Q: How can a nanobody grip a site that mixes greasy side chains, acidic groups and exposed backbone? The target is a bacterial BrnT family toxin.

Target: MSFEYDPQKAKTNQQKHGVSFAEAEMVFFDPLAIHDLDPDSTTEERFIAVGMGNMGSLLVVVYTLRGDIIRLISARRATKQERKTYETGI

Starting nanobody: EVQLVESGGGVVQPGRSLRLSCAASGFTFSDAAVHWVRQAPGKGLEWIGYINYEGKIAYNPSLKSLVTISRDDSTNTLYLQMNSLRAEDTAIYYCAKSRRKDRMIFMPSGFEYWGKGTLVTVSS

Structure prediction before any mutation:
């Protein structure tokens, strides 16, 4: 698999949330990551992943799929409730 | 022993339709989320879509208009219907079971069992 993103969105995301897209990419290698459809999708279907980054943070990553390419849209740290869902998920 | 066995592959002409099957055993199929994934020559794994235990379906947006996934819990079988096949649909097609059942897990790292795959060749 490979990743892509808009460099300006990556910069804005780092400024707003303190999370790099490089760290966000690591979520896709977490075998326990949870993926779901983004209910806020408007034009292109988006997905949400909840999983571990490489610095020990649980992240929430919004992305799209373009064939075998993952396009990152945004990334932030998970809330307490999202962490509970990740830790107790079936 | 968990098994996932794909069938229905072969050589098919462009523009034709094809239905693939995945026979499952060794786990409670009706409780599982199951997926179709393909790998074209020289390409990475491409998630096609899934169906979960409640019948929720999602597809890769690139393929959404071309495929339909269904399941039959009475026969423990997952299906992939592919229409208007093109040369670029030539690939090995795999079915897979993800670790979680109530969320989509469609990255290869989240799949715990895989079939051996079935080859589809779209050639004139």

A: Each calls for different chemistry: close nonpolar fit, opposite charge or hydrogen bonds. Every structure and binding effect here is computed rather than measured. Numbering runs sequentially along each chain, and all mutations are in the binder.

Q: Y59 in CDR2 grazes target E45 and F47. Is Y59->R worth making?

A: Not for binding; no change is expected, so tyrosine stays. Arginine only brushes target E45, and in CDR3, binder I105 gains contacts while M104 loses some.

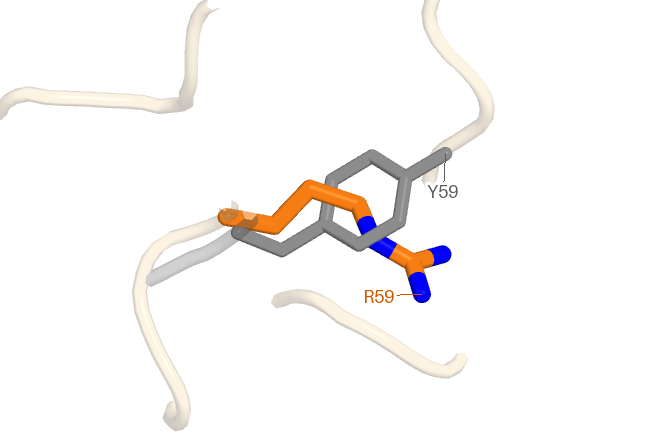
Y59->R, with the old side chain gray and the new orange; target residues, blue elsewhere, are too distant to draw. In every panel, a dashed line is a polar contact in that particular model; the text goes by what most predictions agree on, which may be fewer bonds.

Q: D102 in CDR3 rests against target I90. Does D102->N outperform the best design so far?

A: Yes, it is predicted to bind better and is kept. Asparagine holds that contact, and binder K101 now also leans on I90. Shedding a negative charge near the target's C-terminus may help.

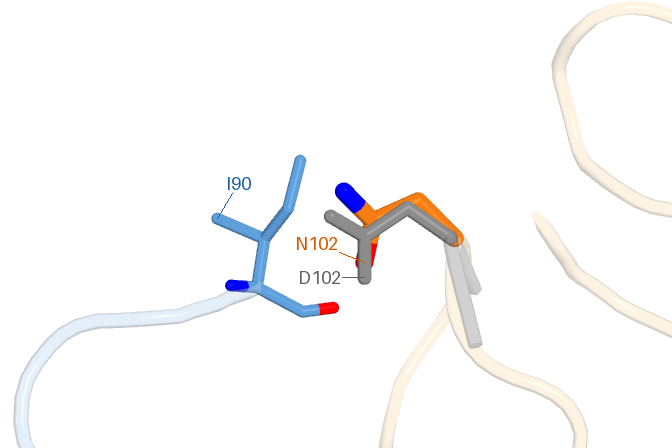
D102->N beside target I90.

Q: S109 hydrogen-bonds to the backbone of target F28 and touches F29 and P31. Is binding preserved, improved or reduced by S109->P?

A: Greatly reduced, in the prediction, and no reliable binding arrangement emerges. Proline lacks both the hydroxyl and the backbone NH, and may distort the loop.

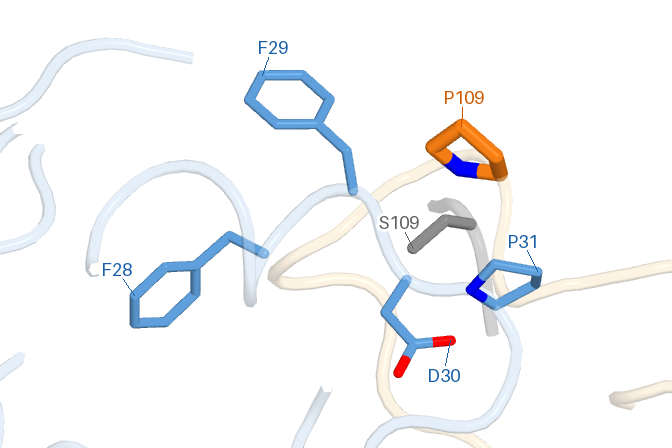
S109->P laid onto the earlier pose, near target F28, F29 and P31.

Q: R99 lies against target P31. In short, what is the expected effect of R99->V?

A: It is expected to diminish binding sharply. The binder cannot be placed with confidence; perhaps valine is too short to stand in for arginine.

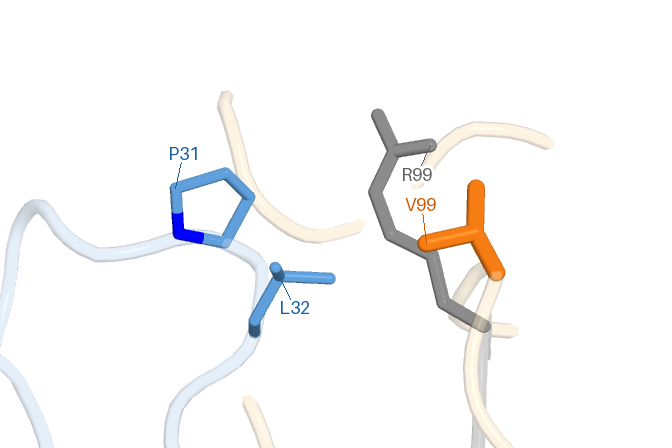
R99->V near target P31 and L32.

Q: F106 sits among target H35, F47, Y63 and L65. Is F106->I enhancing, neutral or detrimental?

A: Enhancing, as modelled, and it carries forward. Isoleucine keeps target H35 and Y63 and reaches F28 and I70, while binder K56 gains a salt bridge to target D36. A smaller, branched hydrophobe may settle into this patch more easily than a ring.

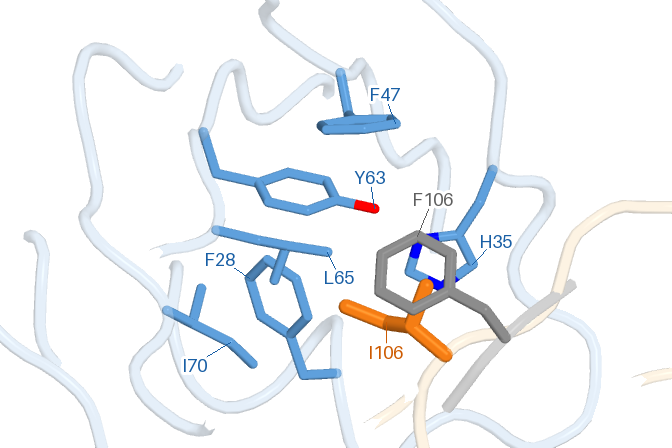
F106->I among target F28, H35, F47, Y63, L65 and I70.

Q: R99 now touches target L32. Would R99->F be worthwhile?

A: Probably not; binding is predicted to fall steeply. The ring meets target P31 instead, and binder S62 loses its hydrogen bond to target G67. Nonpolar bulk apparently cannot replace arginine's charge or flexibility.

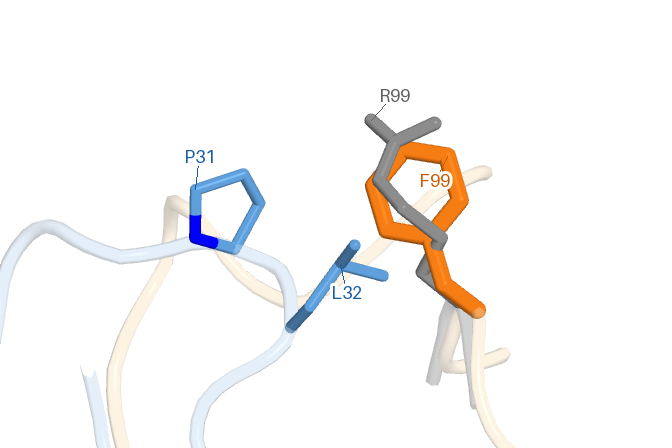
R99->F beside target P31 and L32.

Q: M107 nestles against target M1, F28 and F29. Does M107->F beat the best design so far?

A: No, its predicted binding is far weaker. The ring gives up target F29 and adds H35, Y63, L65 and I70, but binder N60 and S62 lose their hydrogen bonds to target G67. It may lever the framework out of position.

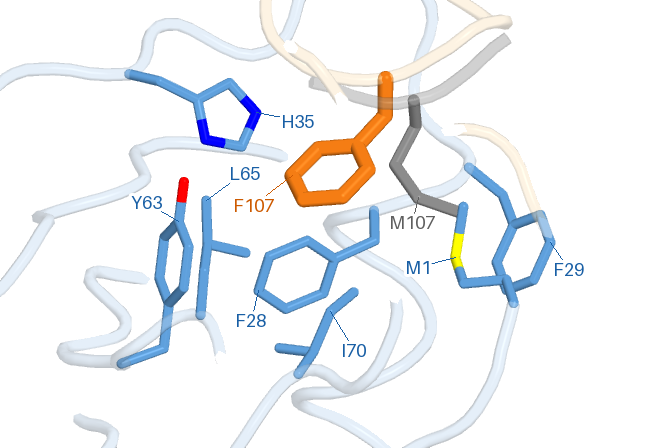
M107->F among target M1, F28, F29, H35, Y63, L65 and I70.

Q: Does M107->W, replacing that same methionine, preserve, improve or reduce binding?

A: It reduces predicted binding, though less severely. Tryptophan also leaves target F29, reaching H35, L65 and I70, and binder N60 again loses its hydrogen bond. Both rings suggest that a flexible chain fits better here.

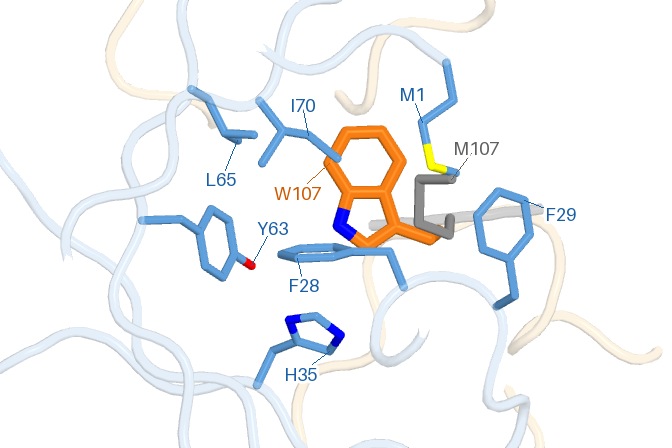
M107->W among target M1, F28, F29, H35, L65 and I70.

Q: N102 now only skims target I90. What should I expect from N102->I?

A: Much weaker binding is expected, with no dependable model of the complex. Since asparagine also beats aspartate, this position seems to prefer a neutral, polar residue, despite its greasy neighbor.

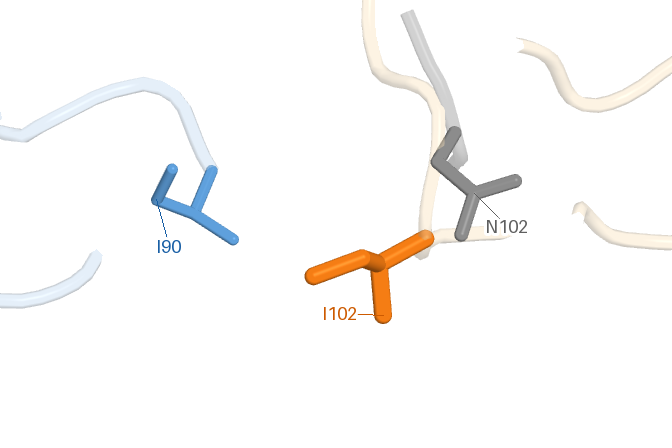
N102->I next to target I90.

Q: Y59 still hardly reaches target E45 and F47. How would you classify Y59->W?

A: Detrimental to computed affinity. Tryptophan merely grazes target F47, and the contacts do not explain the decline.

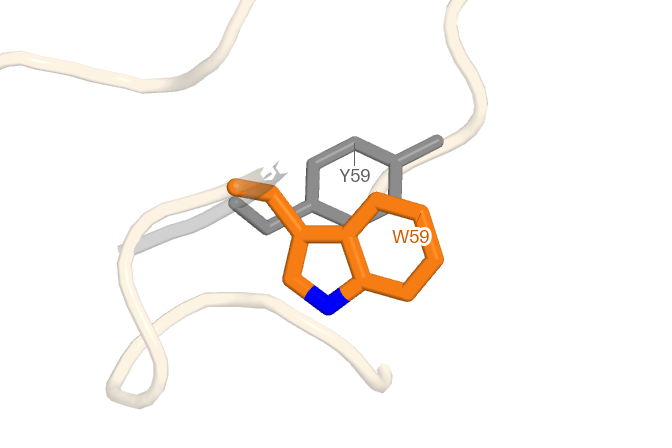
Y59->W, with no target residue close enough to draw.

Q: R103 leans on target I34, while I105 brushes target A33 and H35. Are R103->S and I105->A worth making together?

A: Probably, yes. A gain in binding is predicted, and both are kept. Serine retains target I34 and hydrogen-bonds to the backbone of H35, which alanine just skims. Binder N102 gains a backbone hydrogen bond with target I90. Smaller side chains may let the loop lie closer, but neither mutation can be credited alone.

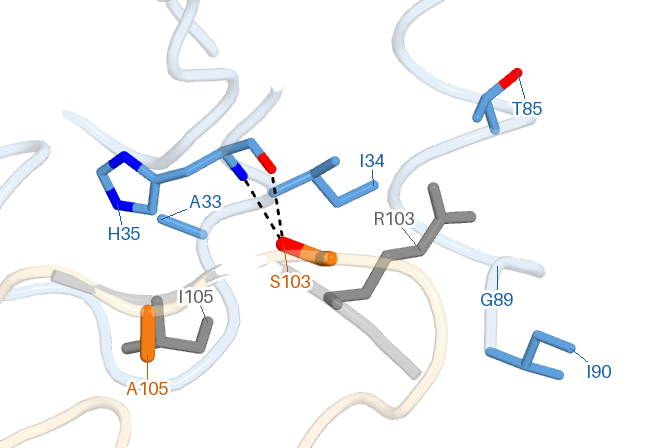
R103->S and I105->A near target A33, I34, H35 and I90.

Q: R100 hydrogen-bonds to the backbone of target L32, Y86 and G89, and touches I34 and I90. Does R100->M outperform the best design so far?

A: No, it is predicted to underperform badly. Methionine touches target G89 and I90 but makes none of those bonds, and binder K101 and N102 lose their backbone bonds to I90. Arginine's guanidinium group probably anchors this whole stretch.

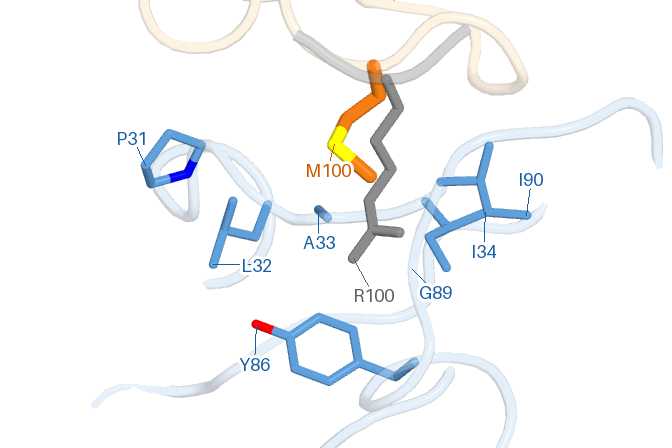
R100->M among target L32, I34, Y86, G89 and I90.

Q: N102 has its backbone bond with target I90, and I106 contacts target H35 and L65. Is binding preserved, improved or reduced on reverting both, with N102->D and I106->F?

A: Greatly reduced, by prediction. Aspartate loses target I90 and only grazes G89, while phenylalanine meets F28, H35, Y63 and L65. Binder R100 also loses its bond to target Y86. This agrees with the earlier single mutations, though each one's share is unknown.

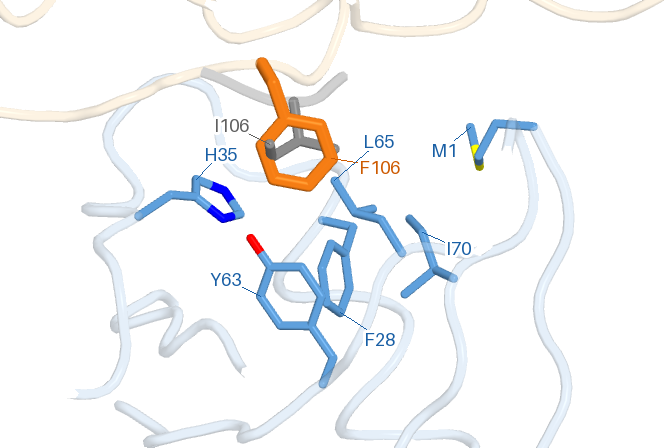
I106->F among target F28, H35, Y63 and L65.

Q: K56 forms a salt bridge with target D36, and I106 still meets target H35 and L65. Briefly, what is expected of K56->N with I106->Y?

A: The pair is expected to diminish binding greatly. Asparagine finds no lasting contact, and tyrosine lies against target H35, F47 and Y63. The lost charge pair and the bulky ring could both contribute.

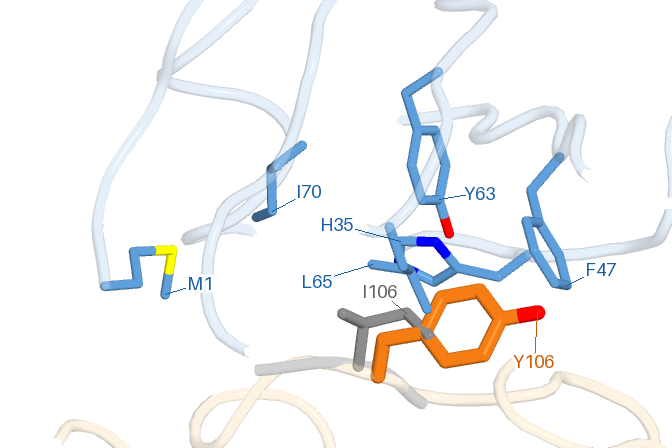
I106->Y near target H35, F47, Y63 and L65.

Q: Is K56->M alone, replacing that partner of target D36, enhancing, neutral or detrimental?

A: Detrimental, as computed. Methionine has no stable partner and other contacts are unchanged, so this round points to the value of the salt bridge itself.

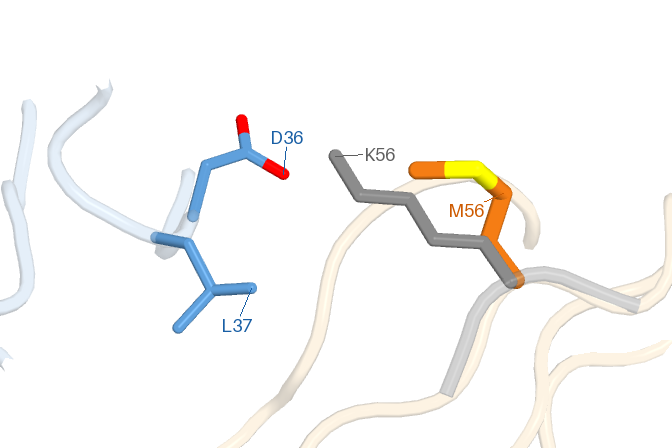
K56->M beside target D36 and L37.

Q: S109 now rests on target P31 alone. Is S109->M worth it?

A: Probably not; binding is predicted to fall, even though methionine adds target F29 to that contact. Taken with proline, this suggests that a small, polar residue suits the spot.

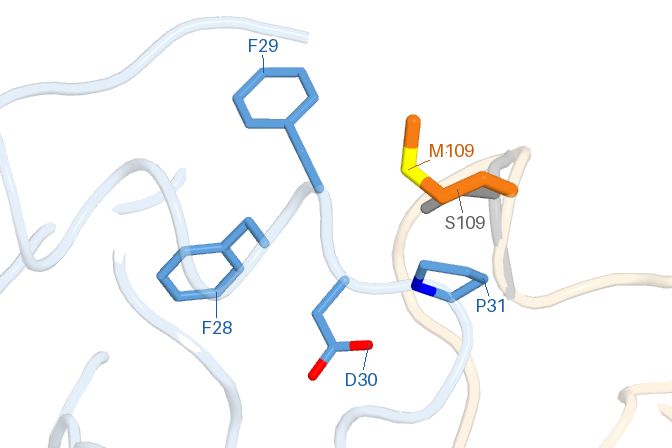
S109->M near target F29 and P31.

Q: R99 is back against target P31. Does R99->S do better than the best design so far?

A: No, modelled binding is much worse. Serine makes no consistent contact, binder G44 and E46 let go of target D68, and binder N102 loses its bond to target I90. Given valine and phenylalanine too, arginine may support the loop in ways its modest contact does not reveal.

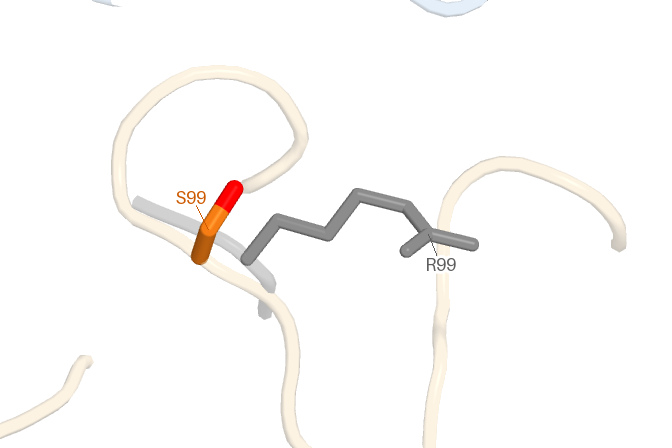
R99->S, with the old binder laid onto the new pose and no target residue near enough to draw.

Q: I57 lightly brushes target L37. Does I57->K preserve, improve or reduce binding?

A: Predicted binding is preserved, and isoleucine stays. Lysine brushes the same residue just as lightly, so the position seems peripheral.

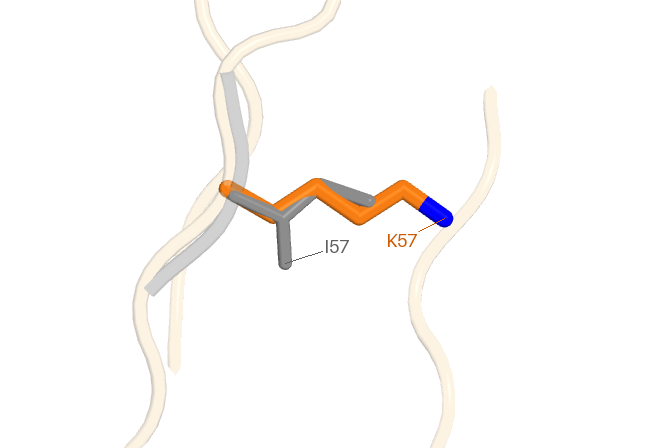
I57->K, with no target residue within drawing range.

Q: Which design is best overall?

A: The one carrying D102->N, R103->S, I105->A and F106->I. It is predicted to bind far better than the start, with a confidently modelled interface.

Final nanobody: EVQLVESGGGVVQPGRSLRLSCAASGFTFSDAAVHWVRQAPGKGLEWIGYINYEGKIAYNPSLKSLVTISRDDSTNTLYLQMNSLRAEDTAIYYCAKSRRKNSMAIMPSGFEYWGKGTLVTVSS

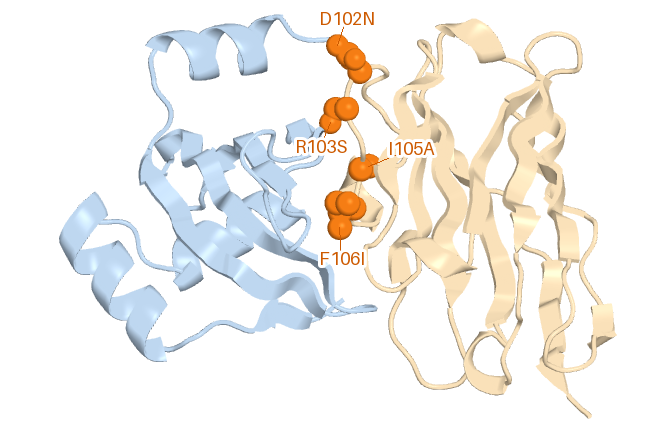
The final complex, with the target pale blue, the binder pale orange and the changed side chains as orange spheres.

Q: What does this target want from a binder?

A: The predictions favor a CDR3 that hydrogen-bonds to exposed target backbone: R100 to target L32, Y86 and G89, K101 and neutral N102 to target I90, and S103 and M104 to target H35. For the hydrophobic patch, they favor binder I106 and flexible M107, alongside the small pair S103 and A105. They also favor keeping R99 and small S109 by target P31, positive K56 opposite target D36, and the framework contacts with target G67 and D68.

They disfavor aromatic rings at binder positions 106 and 107, aspartate or isoleucine at 102, tryptophan at 59, and the loss of either R99 or R100. A bigger side chain that touches more of the target can still lower predicted binding, particularly when hydrogen bonds elsewhere give way.